Client: What is the target, and where on it is the site?

Consultant: It is a zinc finger DksA/TraR C4-type domain-containing protein from Candidatus Berkelbacteria, and our sequence may be just one domain of it. The site lies toward the C-terminal end, in a stretch of short helices and loops.

Client: The target sequence is: MEQKDLAQLEKDIKTKLGQTEKLLDKVKKFPDYGISEDDNILEIEEYNESLGLQKNLLRGRKELKRALKAIKRNRYGTCESCKTSINPERLKIYPTATLCVKCKSAQAKRKPWLQMPWRR

The starting design, a 67-residue minibinder, is: GPPPMSPEMMRMLARLERLLERDDMDRAFNQMARILKRLQEAAARGELSEADQEVMRFLQRVLEPLQ

Here is the predicted structure of the unmutated complex.
Amino acid sequence: MEQKDLAQLEKDIKTKLGQTEKLLDKVKKFPDYGISEDDNILEIEEYNESLGLQKNLLRGRKELKRALKAIKRNRYGTCESCKTSINPERLKIYPTATLCVKCKSAQAKRKPWLQMPWRR
Amino acid sequence: GPPPMSPEMMRMLARLERLLERDDMDRAFNQMARILKRLQEAAARGELSEADQEVMRFLQRVLEPLQ
């Protein structure tokens, strides 16, 4: 990977980490829900959405920190499974990717592209 | 009826199909990303057909497990 591309990715990762930490601070201040069976259905749905957002933000923060650590250790962009270089275009889209596309698709054990809607 | 896909979009999808058939996952990923970016740009301009929307939703679903 070119040093220019790596420097840009590191900057983008740091920016995204800062944004993620700001959002986590706001979400962690979410008020308690009072729950009644009938009046709280929308409040329960909003609370569940908040928990989902918090979970996604926590996962994203962990992944961004892991990516920065990999950059510091000169391991960024190497597939953890097969040890080949990860496609730079993949890293531009998913900067926290730790597996190449081939290993990631094998991990997913699904091939949804077999059902392409435009073929019908 | 809904408007058909542009000839350019049809060619891009045909190339994606060939790459997937060869199991060329790096180039297939690049092609999926290129198609999605083009569709997202068209969506921002309000120019996305229903057929294009279906392709966009499909590609988003395919790319999610590859994150």

How are changes to it judged?

Consultant: Every structure and outcome here is computed from a prediction of the complex, and none is measured. Each round makes substitutions in the best binder so far, which we call the reference, and is compared with it.

Client: What does Glu17Met do in the first round?

Consultant: Predicted affinity decreases. The substitution replaces a negative charge on the binder's first helix with a flexible nonpolar side chain. Neither version has a reliable placement on the target, so contacts cannot explain the difference. The starting design remains the reference.

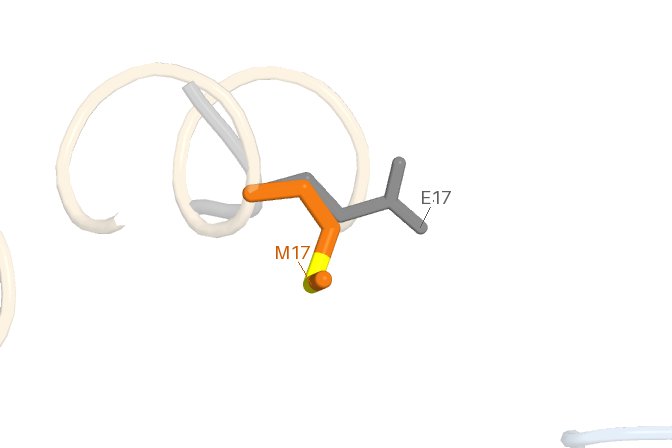
Glu17Met, with the old binder laid onto the new pose and no target residue close enough to draw; in close-ups the old side chain is gray, the new one orange and target residues blue. The close-ups each come from a single predicted structure, whose polar contacts are dashed; the description keeps to bonds found in a majority of the models.

Client: And Phe29Trp + Leu66Lys?

Consultant: Here too, predicted affinity decreases. The pair enlarges a ring on the binder's second helix and puts a charge at the end of its third. With no dependable pose before or after, I cannot say which matters. Both are dropped.

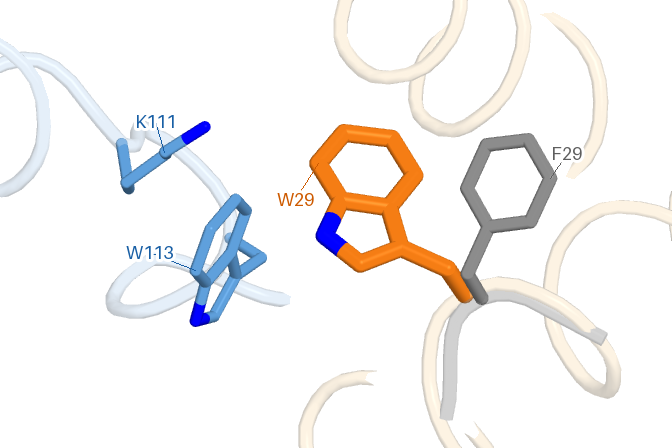
Phe29Trp near target Lys111 and Trp113, with the old binder laid onto the new pose.

Client: What about Leu13Met + Leu20Trp?

Consultant: The pair decreases predicted affinity and is set aside. Both positions on the first helix stay hydrophobic, and one becomes much bulkier, but the binder's position remains too uncertain for a structural explanation.

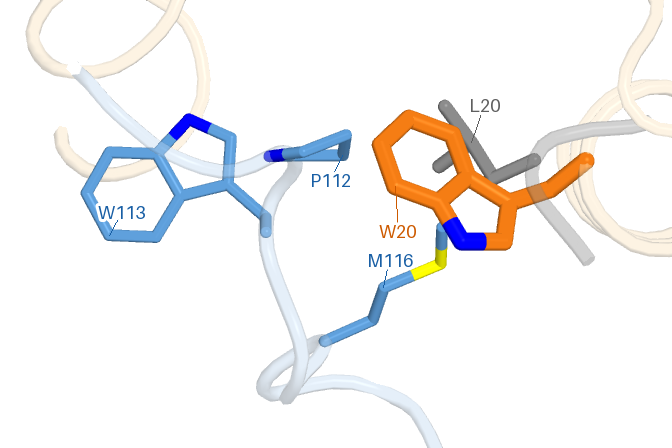
Leu20Trp with target Pro112, Trp113 and Met116.

Client: How does Met5Phe + Phe58Leu fare?

Consultant: Predicted affinity decreases relative to the starting design, which we keep. A ring is added in the binder's opening loop and another removed from its third helix, again without yielding trustworthy contacts.

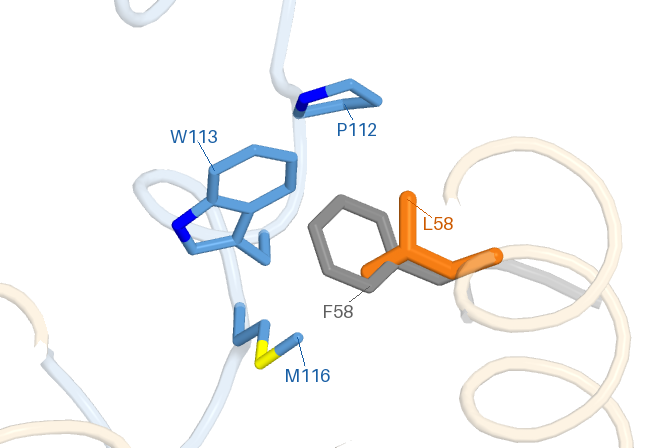
Phe58Leu near target Pro112, Trp113 and Met116, with the old binder laid onto the new pose.

Client: What happens with Phe58Trp + Arg61Glu?

Consultant: Predicted affinity increases greatly, and a well-defined complex emerges. On the binder's third helix, Trp58 nestles against target Trp113, Gln115, Met116, Pro117 and Trp118, and hydrogen-bonds to the backbone of Pro112 and Gln115. Tryptophan offers a broader surface than phenylalanine, plus a ring NH that can donate a hydrogen bond.

Binder Glu61 rests against target Pro112 and forms a salt bridge with Arg110, which the old arginine might have repelled. Both substitutions plausibly help, but they arrive together, so neither can take the credit alone. This design becomes the reference.

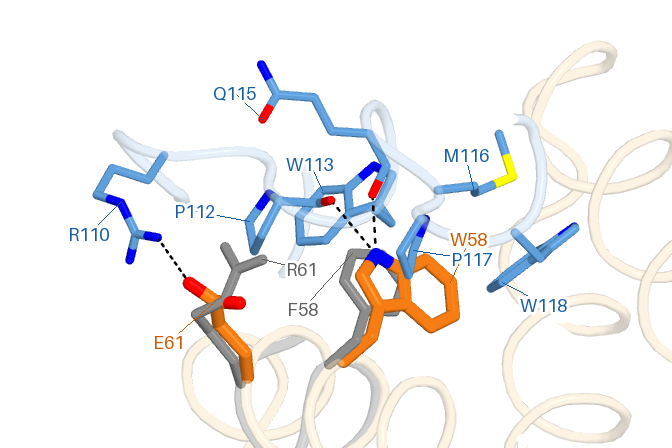
Phe58Trp + Arg61Glu with target Arg110, Pro112, Trp113 and Gln115 through Trp118.

Client: Where does Val55Ala + Gln67Leu take us?

Consultant: To a large decrease in predicted affinity, with no credible pose left. In the reference, binder Val55 touches target Trp118, while the terminal Gln67 lies against Tyr94 and hydrogen-bonds to Arg90 through its backbone. Alanine may be too short to reach the tryptophan, or leucine may suit that partly polar spot less well. We keep neither.

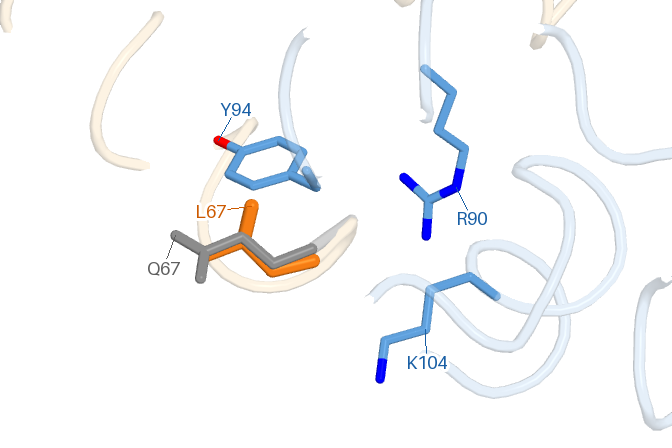
Gln67Leu with target Arg90, Tyr94 and Lys104.

Client: And Ala33Gln + Val62Ile?

Consultant: Predicted affinity decreases sharply, and the placement becomes uncertain. In the reference, which stands, binder Ala33 just grazes target Ile93 and Val62 sits against Pro112 and Trp113. Both replacements are larger, so crowding at either position is a possible cause.

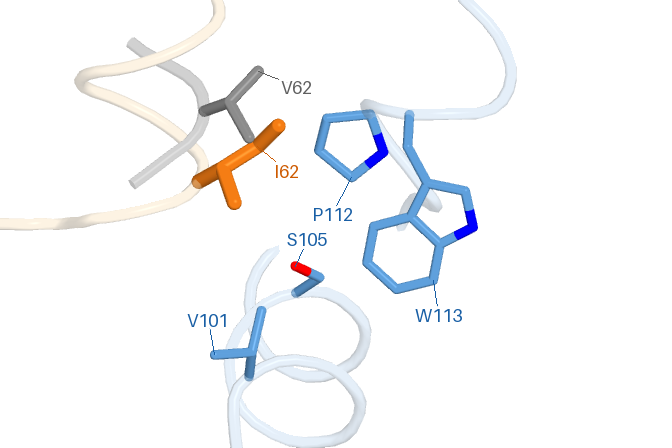
Val62Ile with target Val101, Ser105, Pro112 and Trp113.

Client: What is the result of Glu17Gln + Leu66Phe?

Consultant: Predicted affinity decreases, so the reference is unchanged. The pose does survive. Binder Gln17 still touches target Met116 and Arg119 but, being neutral, loses the salt bridge to that arginine. Phe66 keeps the leucine's backbone hydrogen bond to target Arg90 and its contacts with Val101, Ser105 and Trp113, and adds Lys104.

Elsewhere, binder Leu16 meets target Trp118 and Asp26 gains a backbone hydrogen bond to Asn87. Meanwhile, binder Pro65 loses its packing against target Pro112, and Gln67 its bond to Arg90. The ring may be nudging the binder's end out of place.

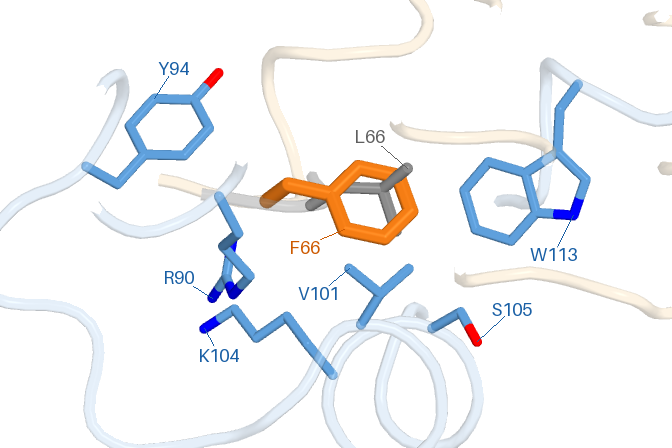
Leu66Phe, from Glu17Gln + Leu66Phe, with target Arg90, Tyr94, Val101, Lys104, Ser105 and Trp113.

Client: What about Leu66Phe by itself?

Consultant: The decrease in predicted affinity is large, and the pose is no longer reliable, so leucine stays. This isolates position 66 and suggests that the space by target Val101, Ser105 and Trp113 fits leucine better than a rigid ring. The contacts do not explain why adding Glu17Gln softens the loss, but it means we cannot simply blame the previous round on the missing salt bridge.

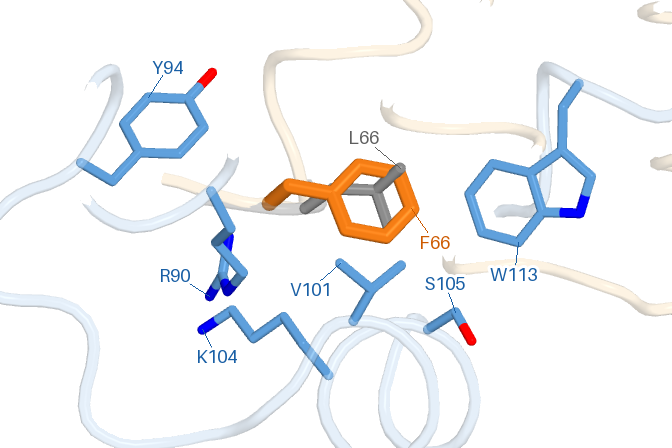
Leu66Phe alone, with target Arg90, Tyr94, Val101, Lys104, Ser105 and Trp113.

Client: How does Leu13Met + Leu63Asp compare?

Consultant: Predicted affinity decreases steeply, leaving no convincing complex, and both are discarded. In the reference, binder Leu13 leans on target Trp118, and Leu63 hydrogen-bonds to Tyr94 through its backbone. Aspartate has the same backbone atoms, but it is charged and a poorer helix former, so it might unsettle the third helix. Methionine may also contribute.

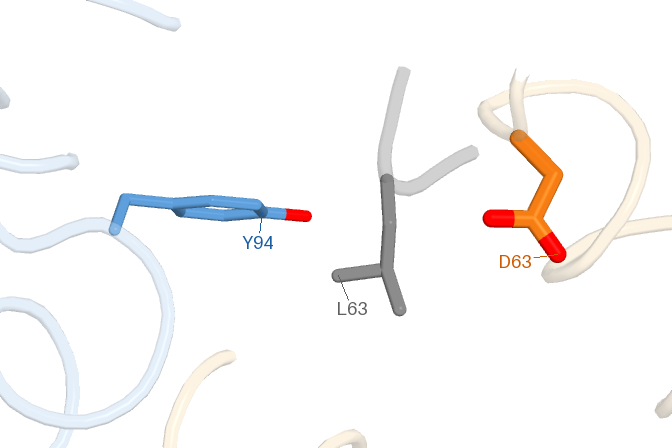
Leu63Asp beside target Tyr94, with the variant laid onto the earlier design's pose.

Client: And Leu20His + Leu66Tyr?

Consultant: These greatly decrease predicted affinity, and the pose becomes doubtful. Both leucines contact target Trp113 in the reference, and both are retained. Histidine makes one of those contacts more polar, while tyrosine brings another ring to position 66. The result is consistent with Leu66Phe, although the histidine's share is unknown.

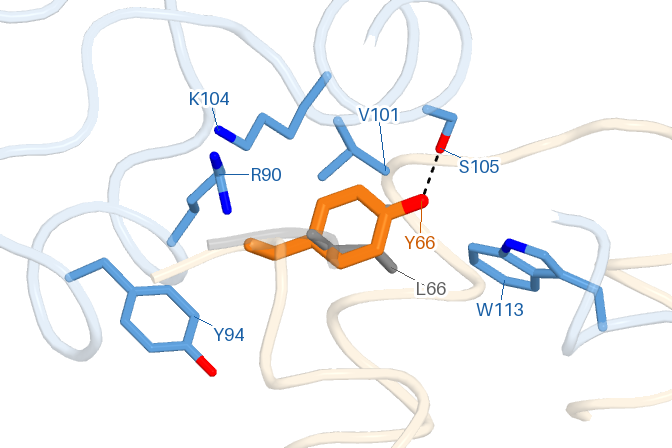
Leu66Tyr with target Arg90, Tyr94, Val101, Lys104, Ser105 and Trp113.

Client: What does Phe29Lys + Ala33Gly do?

Consultant: Predicted affinity decreases by a wide margin, with no settled placement, so the reference holds. Binder Phe29 covers target Arg90, Ile93, Tyr94 and Val101. Lysine would bring a positive charge onto that mostly nonpolar patch, next to an arginine. Glycine gives up the light touch on Ile93 and may loosen the second helix.

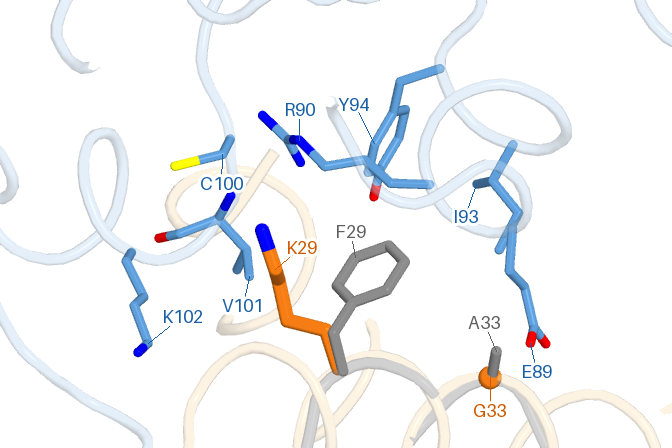
Phe29Lys + Ala33Gly near target Arg90, Ile93, Tyr94 and Val101, with the variant laid onto the earlier design's pose.

Client: What about Phe29Tyr + Val62Gln?

Consultant: A large decrease in predicted affinity follows, and the defined pose disappears. Tyrosine adds a hydroxyl that may find no partner on the target's Ile93 and Val101 patch. Glutamine may be too long for the spot valine occupies by target Pro112 and Trp113. Either could be responsible, and neither is carried forward.

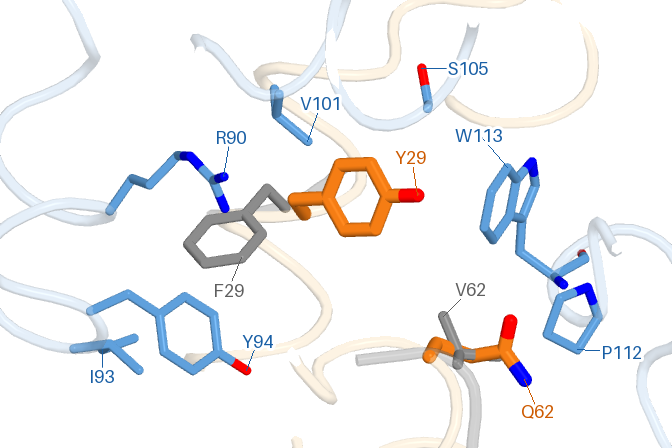
Phe29Tyr + Val62Gln near target Ile93, Tyr94, Val101, Pro112 and Trp113, with the variant laid onto the earlier design's pose.

Client: And Glu17Lys + Met32Tyr?

Consultant: Predicted affinity decreases heavily, with no reliable pose, and we drop the pair. Lysine would face target Arg119 with a like charge where binder Glu17 makes a salt bridge. Binder Met32 only brushes target Trp113, but a tyrosine there could crowd it. Repulsion and bulk cannot be told apart here.

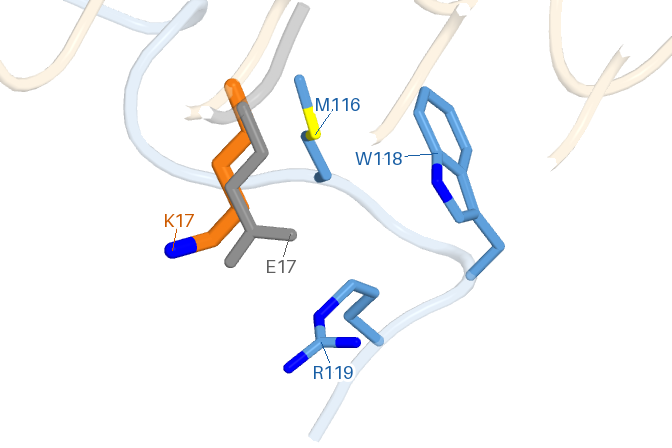
Glu17Lys with target Met116, Trp118 and Arg119.

Client: What does Glu54Asp change?

Consultant: Predicted affinity is essentially unchanged. Binder Glu54, on the third helix, touches target Pro117, whereas the shorter aspartate makes no consistent contact. That interaction therefore seems to contribute little. The reference keeps its glutamate.

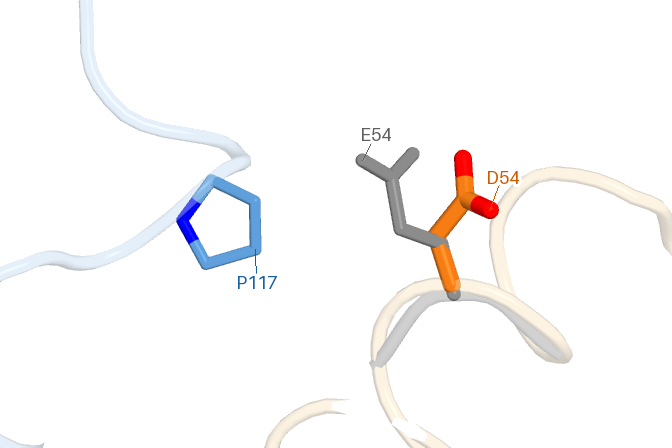
Glu54Asp beside target Pro117.

Client: How about Val62Ser?

Consultant: Predicted affinity increases, and this becomes the reference. Valine lies against target Pro112 and Trp113. Serine gives up the proline contact but stays against Trp113 and hydrogen-bonds to its backbone. Binder Met32 also settles onto Trp113, while Glu61 loses its salt bridge with target Arg110.

The likely lesson is that this spot suits a small side chain with a hydroxyl close to the helix. That fits the losses with the larger isoleucine and glutamine, although each of those comes with a second substitution.

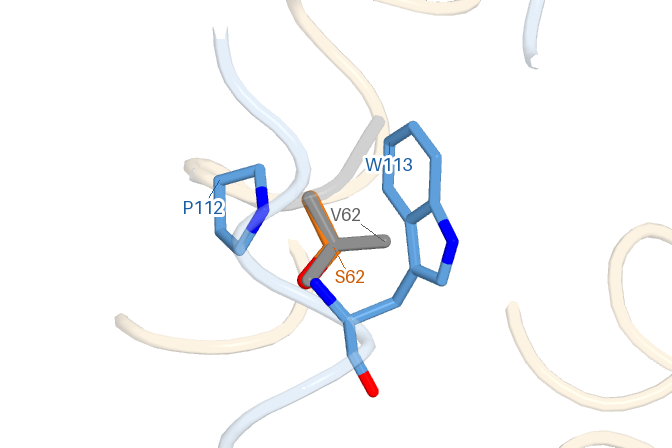
Val62Ser with target Pro112 and Trp113.

Client: And Ile35Thr + Pro65Val?

Consultant: The pair increases predicted affinity, and both join the reference. Binder Pro65 only skims target Lys104, Ala108, Arg110, Pro112 and Trp113, whereas Val65 packs properly against the last two. Valine also restores the backbone NH that proline lacks, which may steady the third helix. Binder Trp58 now presses on target Pro112, and the salt bridge from Glu61 to Arg110 returns.

Position 35, on the second helix, has no consistent target contact with either residue. The contacts point toward Val65, but an indirect effect of Thr35 cannot be excluded.

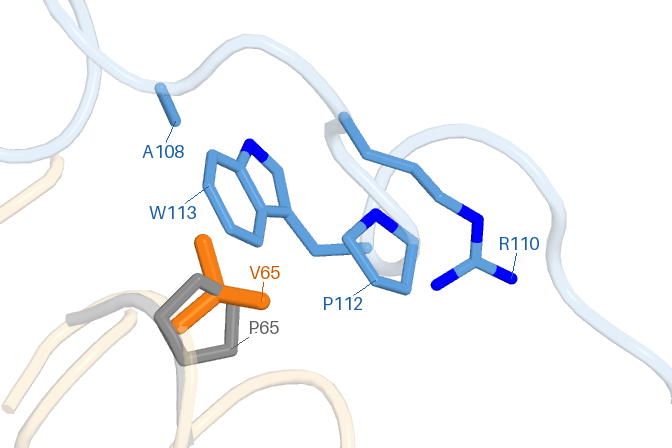
Pro65Val with target Ala108, Arg110, Pro112 and Trp113.

Client: Which design is best overall?

Consultant: That one, which carries Ile35Thr + Phe58Trp + Arg61Glu + Val62Ser + Pro65Val. Its predicted affinity is far above that of the start, and its modelled interface is well defined.

Its sequence is: GPPPMSPEMMRMLARLERLLERDDMDRAFNQMARTLKRLQEAAARGELSEADQEVMRWLQESLEVLQ

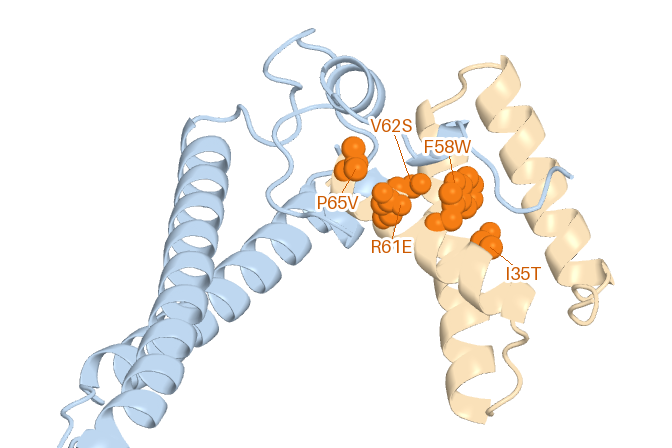
The whole final complex, with the target pale blue, the binder pale orange and side chains that differ from the start as orange spheres.

Client: So what does this target want from a binder?

Consultant: The predictions favor a binder that embraces the target's tail from Pro112 to Trp118, especially Trp113. Binder Trp58 supplies a broad ring and hydrogen bonds to the target backbone, and the small Ser62 adds another such bond. Nonpolar Leu20, Met25, Met32, Val65 and Leu66 surround target Trp113, while Leu13 meets Trp118.

On a second patch, binder Phe29 covers target Ile93, Tyr94 and Val101, and the backbone at the binder's end bonds to Arg90 and Tyr94. Acidic side chains meet the target's positive charges: binder Glu17 pairs with Arg119, Asp23 with Lys102, and Glu61 with Arg110. Not every such pair seems essential, and binder position 54 tolerates a shorter acid.

The clearest thing to avoid is phenylalanine at binder position 66. Less certainly, because the evidence comes from paired substitutions, the predictions disfavor tyrosine there, larger side chains at 62, positive charge at 17 or 61, and polar replacements for Leu20, Phe29 or Leu63.